The target was the preprotein translocase subunit SecB from Hallerella.

Target sequence: MEAQAPAFSLKRYWFDDIVLTSKGFVPNENIRVDFGPKCIFSKSSHSAILEVTFTASTGSVEKPFFRVKCCGEYVFGESVKTVSDIPDFFYANGIAIIYPYLRAYVSLVSQQANFGCAIILPLSNLSGIKDFVKKNTTEID

Starting minibinder sequence: QNSDFAALLSEDVFDEGFDVADEGEFKEGEEREIVIEAAGSRWLVTIENLVDDDGDNFIRFTFTKLPPQ

Backbone model:
């Protein structure tokens, strides 16, 4: 039985815009954790870059102690020519594919920093932010 | 020492928080609250649908330690 070609596939992933500093960590204050998705679809390349930015702060939200952007480049089949052609299941499944990389990075790096900011992100389904991803998707080219 | 922070970001918090964000309409500016037990303490977790300076929505979890009951 032949396997069908996927509707989209992850070409590569990387991390960007990394900040980790004890100077932003204020002990005994409330802890805030943000997940901010973005997606930029390129018509000329039939591809999208899906980003999830993780931010952690305890004092000022303007001075987080940890921030990292996890990026994935996805390629689509020829039928996807504009952002409106992107299959709806991409917004949940694209997050689910790159989230484990973000989870591993945050867990490893925060523990290695060892200044009291260890963060263990769970194995979870990030489908709850799929509508944020879709809303935050823009088109270039 | 740093164990309290690690316990706050447990699977239960994120699973429940993301489920809350996906159930029904979670409109811009709305917040939901849950109470969890982690690291020997009770915590109020506030979950918000916020908008950044670029107009993009993001989800925020705020962990507030509660007194014992």

All structures and binding effects described here were computed, and would need experiments to confirm them.

The first design carried F5Y+D22T+R60K. Binder loop residue Phe5 had grazed target Ile31 and Gly116, helical Asp22 had rested against Gly128, and Arg60, on the fourth strand, had lain across Arg32 and formed a salt bridge with Asp34. When these mutations were introduced, predicted binding weakened sharply. Tyr5 reached target Asn28, Ile31 and the Glu29 backbone, and Thr22 stayed on Gly128, but the salt bridge and contacts with target Lys135 disappeared. Those losses probably contributed, though no mutation could be singled out.

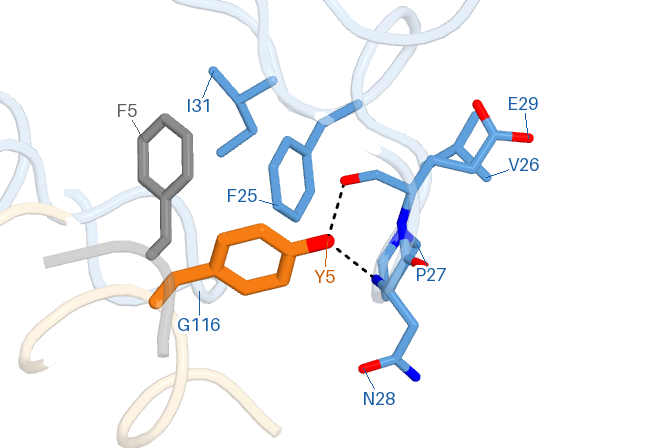
F5Y near target Asn28, Glu29 and Ile31, with the old side chain gray, the new one orange and target residues blue. The close-ups each come from a single predicted structure, whose polar contacts are dashed; the text follows the consensus of the predictions, so the two can differ.

L9M+F58Y+F61K was also made from the starting design. Binder Leu9 had touched target Ile119 and Phe58 had touched Asp34, while Phe61 had paired its backbone with Val33 and leaned on Phe35. As a result of these mutations, predicted affinity fell steeply. The binder shifted, none of the new residues held a steady contact, and its Phe14 and Phe18 lost hydrophobic partners. A charge facing target Phe35 was a plausible cause.

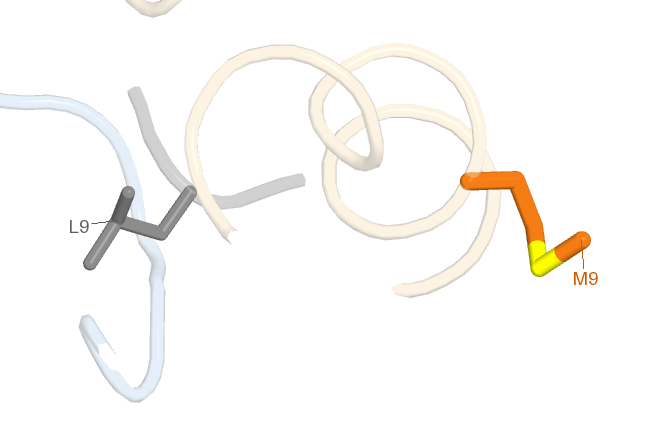
L9M, with the old binder overlaid on the new pose and no target residue near enough to draw.

D22A+R60Y+F63R changed the binder residues that met target Gly128, the Arg32 and Asp34 pair, and the Ile31 backbone, respectively. Incorporating them greatly reduced predicted affinity. The binder could not be placed reliably, so no contacts were available to explain the result.

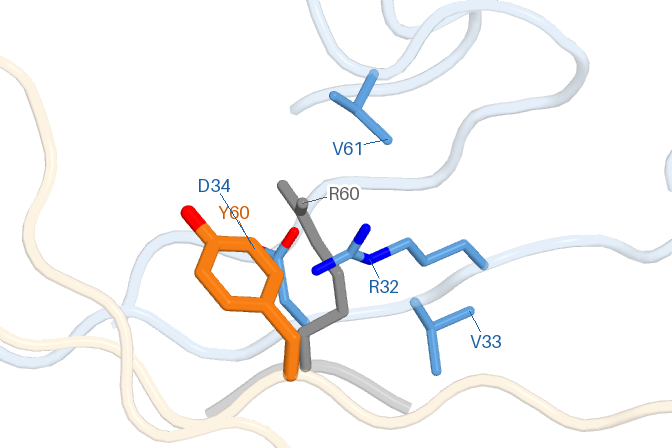
R60Y beside target Arg32, Val33, Asp34 and Val61.

F5Y+F61E+F63W replaced the binder's lightly engaged Phe5, along with Phe61 and Phe63, whose backbones paired with target Val33 and Ile31. With these mutations introduced, modelled binding weakened. Both pairings survived, Tyr5 bonded to the target Glu29 backbone, and salt bridges appeared elsewhere. However, neither Glu61 nor binder Ile59 touched target Phe35, suggesting that the added polar contacts could not replace hydrophobic packing.

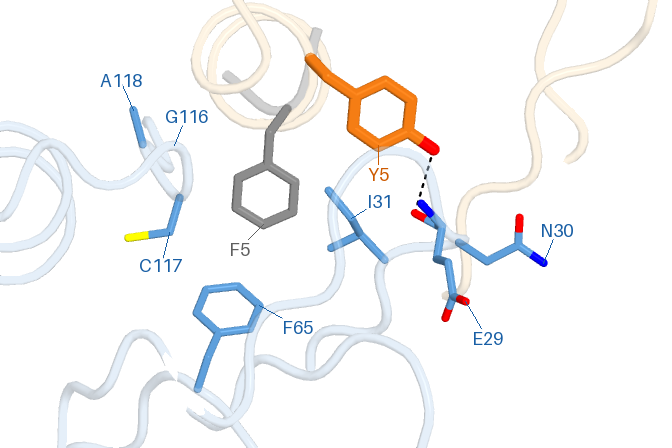
F5Y near target Glu29, Ile31 and Gly116.

D22N altered only the binder aspartate lying against target Gly128. As a result, predicted affinity increased, and this became the working design. Asn22 hydrogen-bonded to the backbone of target Asn125, Ser127 and Gly128, while binder Phe18, Phe26 and Phe61 gained packing. An amide can donate hydrogen bonds to backbone carbonyls that would repel a carboxylate, which probably explained its fit against this target loop.

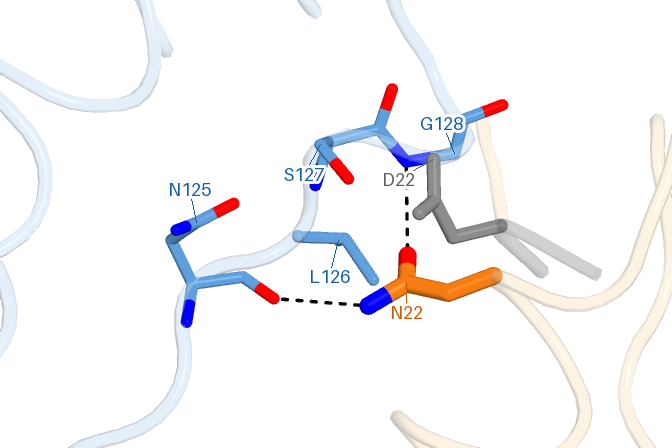
D22N beside target Asn125 through Gly128, with the old binder overlaid on the new pose.

R60K was next tested alone, replacing the binder arginine that lay on target Arg32 and bridged to Asp34. Incorporating it reduced predicted affinity severely. Lys60 still touched Asp34 but lost both the salt bridge and the Arg32 contact. Positive charge was apparently insufficient here without the reach and flat guanidinium group of arginine. This mutation might also have accounted for much of the first design's decline.

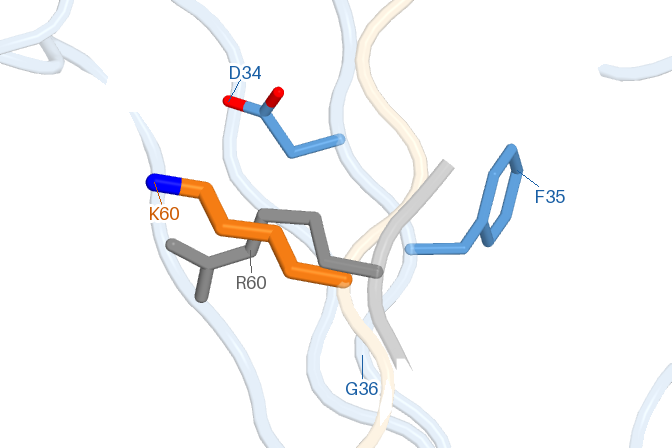
R60K near target Asp34, Phe35 and Gly36, with the old binder overlaid on the new pose.

L9G removed the side chain of binder Leu9, which now contacted target Ile31 and Ile119 and shared a backbone hydrogen bond with Ile120. When glycine was introduced, predicted binding stayed about the same, and the mutation was not kept. Gly9 made no lasting contact with the target, so the contacts did not explain this tolerance.

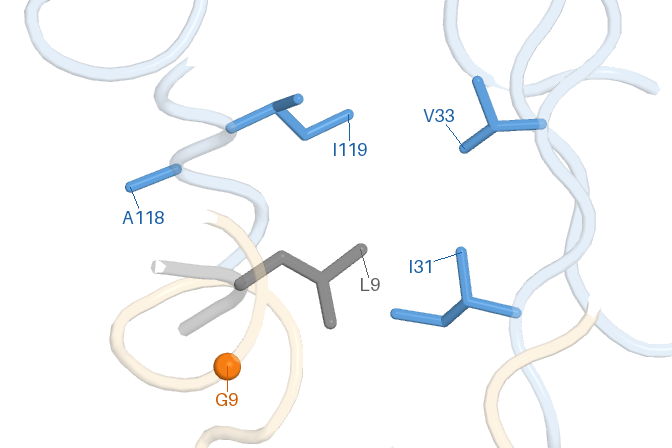
L9G among target Ile31, Val33, Ala118 and Ile119.

In A6R+L8K+T64I, binder Ala6 and Leu8 had lacked steady partners, while Thr64 had touched and hydrogen-bonded to target Asn30. As a result of the combination, computed affinity rose, and all three mutations joined D22N in the working design. Arg6 bonded to the target Phe115 backbone, Lys8 brushed Ala118 and Ile120, and Ile64 stayed against Asn30 without the hydrogen bond. Binder Ala7 also paired with target Gly116, and binder Glu11 gained a salt bridge to Arg103. Better seating of the binder's N-terminal segment was a likely reason, although the individual contributions were not separated.

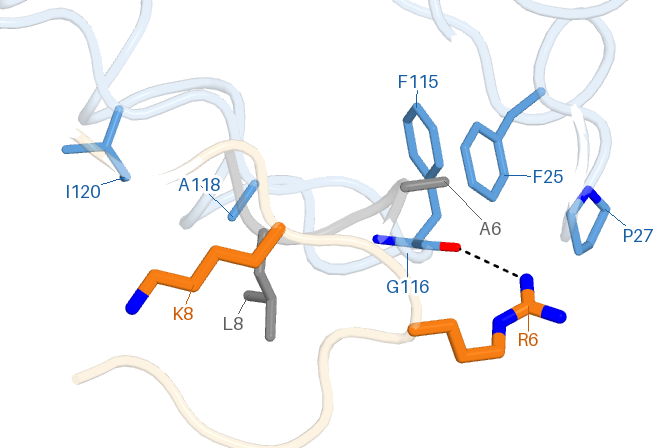
A6R+L8K near target Phe115, Gly116, Ala118 and Ile120, with the old binder overlaid on the new pose.

F5Q replaced a binder ring that only skimmed target Gly116. Incorporating it left predicted affinity essentially unaltered, and Phe5 was retained. Gln5 settled against target Pro27, seemingly trading one peripheral contact for another.

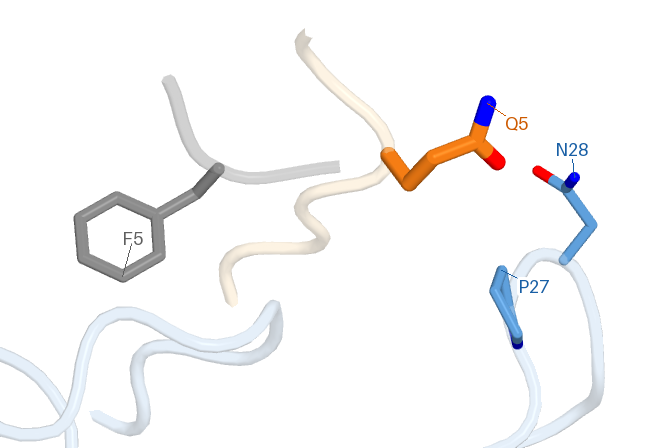
F5Q near target Pro27 and Asn28, with the old binder overlaid on the new pose.

F14V shortened a binder helix residue nestled among target Val33, Ile119, Leu121 and Pro122. With valine introduced, modelled binding remained similar, and the working design kept Phe14. Val14 reached only Pro122, and binder Glu11 lost its backbone bond to target Ile120. The contacts gave no clear reason why these losses cost so little.

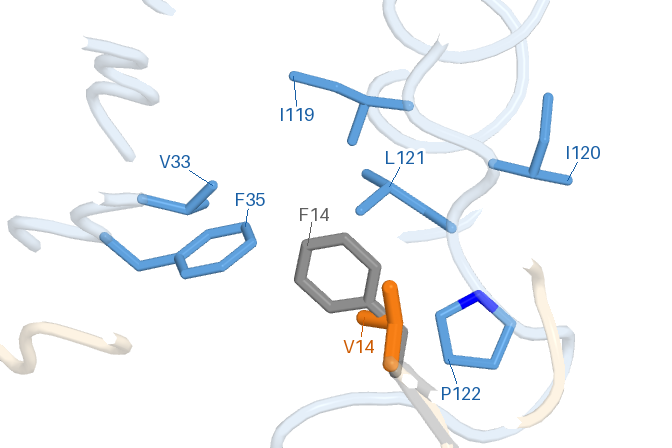
F14V among target Val33, Ile119, Leu121 and Pro122.

I59F enlarged a binder strand residue that paired with the target Phe35 backbone and contacted Phe35, Ile129 and Phe132. Predicted affinity held after this mutation, which was not carried forward. Phe59 preserved the pairing and the Ile129 and Phe132 contacts, but exchanged packing against Phe35 for Leu126 and Gly128. This hydrophobic patch of the target seemed broad enough for either side chain.

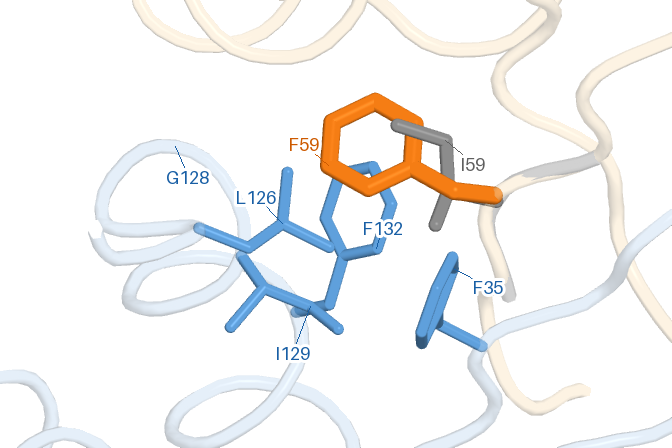
I59F among target Phe35, Leu126, Ile129 and Phe132.

D52N neutralized a binder aspartate that formed a salt bridge with target Lys38. Incorporating it made little difference to predicted affinity, so Asp52 stayed. Asn52 had no stable partner, and binder Asp54 also lost its bridge to Lys38, while binder Asp56 gained packing there. Salt bridges open to water often contribute little, which may have been the case here.

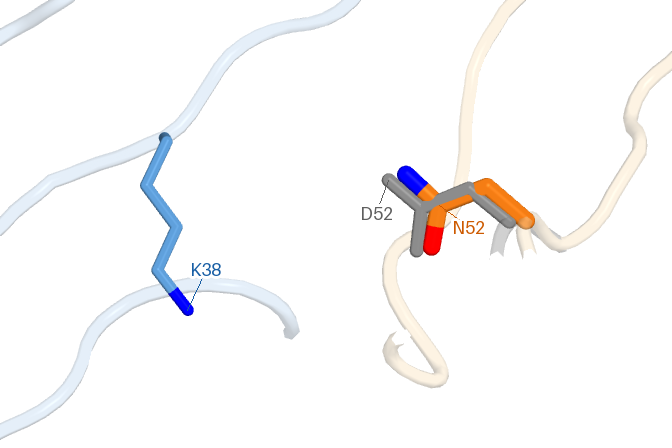
D52N beside target Lys38.

N2H changed a residue near the binder's N terminus that had no regular contact with the target. When it was introduced, predicted binding was much the same, and the working design stood. His2 likewise found no partner, consistent with a position outside the interface.

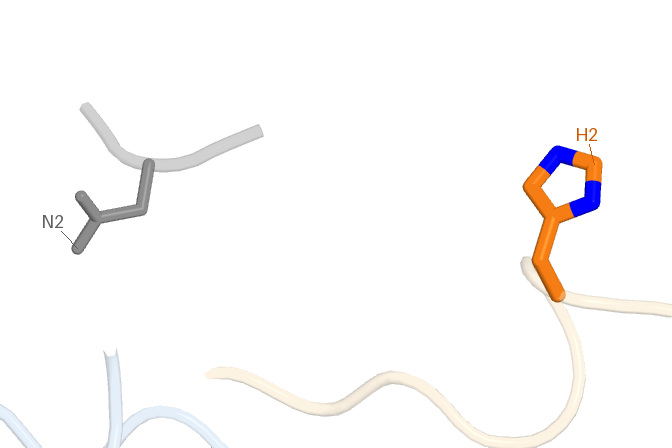
N2H, with the old binder overlaid on the new pose and no target residue within drawing range.

The next design carried E11D+N22F+F58I. Binder Glu11 had bridged to target Arg103, paired with the Ile120 backbone and touched Ile120 and Pro122; Asn22 had bonded to the target loop from Asn125 to Gly128; and Phe58 had rested on target Asp34. As a result of these mutations, predicted affinity dropped far below that of the working design. Asp11 kept its backbone bond but lost the bridge, Phe22 offered packing in place of hydrogen bonds, and Ile58 touched target Asp34 and Gly36. The missing polar interactions were the likeliest cause, but the blame could not be apportioned.

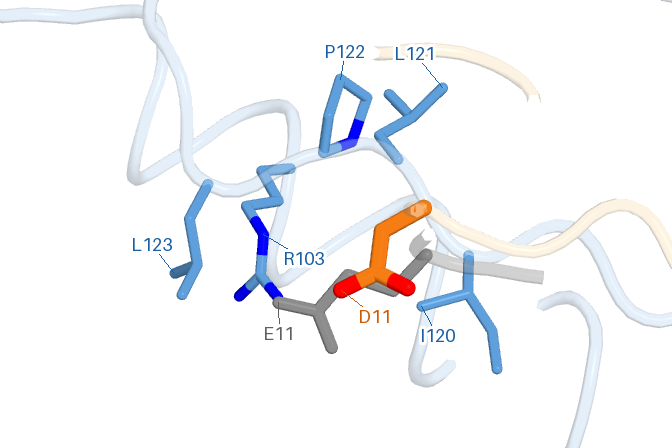
E11D near target Arg103, Ile120 and Pro122.

E11V changed only the binder glutamate that engaged target Arg103, Ile120 and Pro122. Incorporating it reduced computed affinity, and Glu11 was kept. Val11 still touched Ile120 but lost the salt bridge, the backbone bond and the Pro122 contact. Together with the aspartate variant, this suggested that the position needed both length and negative charge.

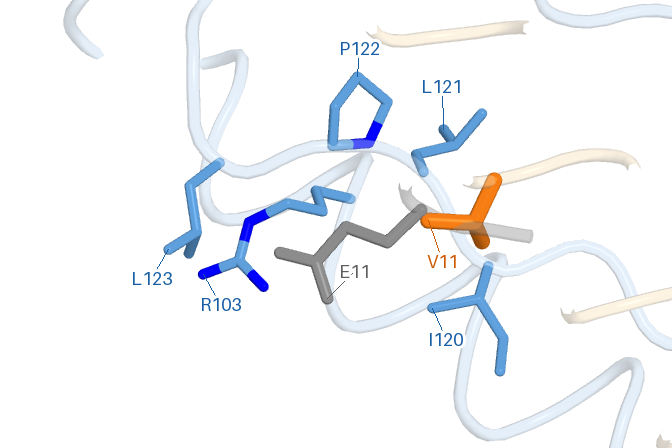
E11V near target Arg103, Ile120 and Pro122.

T62V exchanged a hydroxyl for a methyl group on the binder residue lying against target Arg32. With this mutation introduced, predicted binding stayed roughly level, and Thr62 remained. Val62 made the same contact, implying that the hydroxyl added little and that either branched side chain suited the strand.

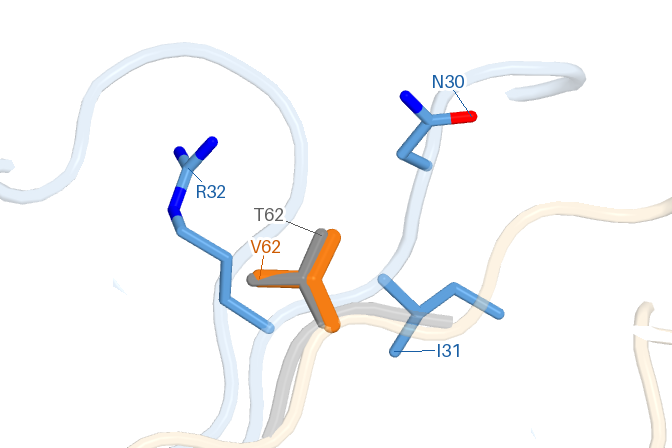
T62V beside target Asn30, Ile31 and Arg32.

E25S removed a charge from a binder loop residue in glancing contact with target Asp131. Computed affinity held after the change, which was not adopted. Ser25 was just as marginal a contact, so any repulsion between the two acids had probably been weak.

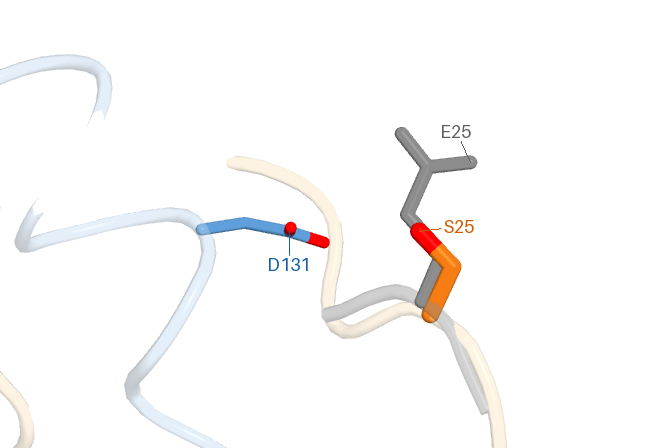
E25S near target Asp131.

N49E placed an acid on the binder's third strand, where Asn49 had rested against target Phe132. Incorporating it cut predicted affinity sharply, and it was set aside. Glu49 still touched Phe132, but binder Asn22 lost contact with target Leu126, and binder Asp52 lost its bridge to Lys38. These changes did not fully explain so large a drop; the cost of stripping water from a carboxylate beside an aromatic ring may have contributed.

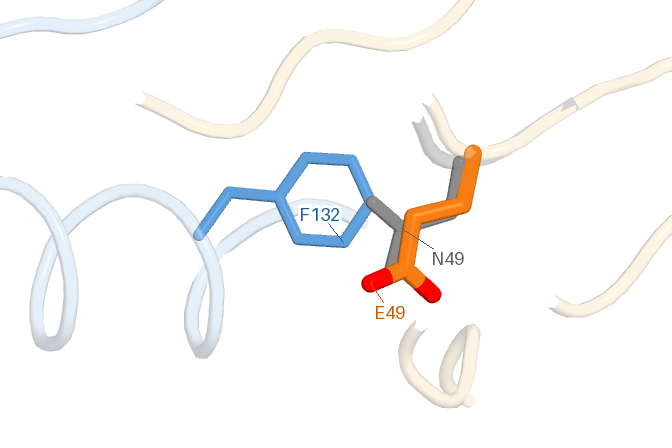
N49E beside target Phe132.

The best design overall was A6R+L8K+D22N+T64I. It was predicted to bind far better than the starting design, and its interface was modelled with confidence.

Final sequence: QNSDFRAKLSEDVFDEGFDVANEGEFKEGEEREIVIEAAGSRWLVTIENLVDDDGDNFIRFTFIKLPPQ

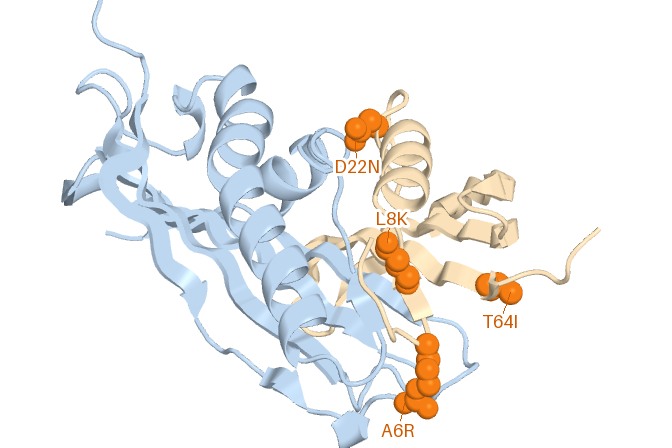
The whole final complex, with the target pale blue, the binder pale orange and the side chains changed by A6R+L8K+D22N+T64I as orange spheres.

The predictions favored a binder whose Ile59, Phe61 and Phe63 paired along the target strand at Phe35, Val33 and Ile31, with hydrophobic side chains covering target Phe35, Leu126, Ile129 and Phe132. The clearest side-chain preferences in the binder were arginine at 60 for target Arg32 and Asp34, asparagine at 22 for the backbone of the Asn125 to Gly128 loop, and glutamate at 11 for Arg103. Binder Arg6, Lys8 and Ile64 were favored as a set, with the first strand running along target Gly116 to Ile120.

Binder positions 2, 5, 9, 14, 25, 52, 59 and 62 each tolerated the single mutation tried, without predicted gain, even where the original residue looked well packed. The predictions argued against lysine at 60, valine at 11 and glutamate at 49. On the weaker evidence of combined mutations, they also argued against charged residues at 61, a shorter acid at 11, and a side chain at 22 that could not donate hydrogen bonds.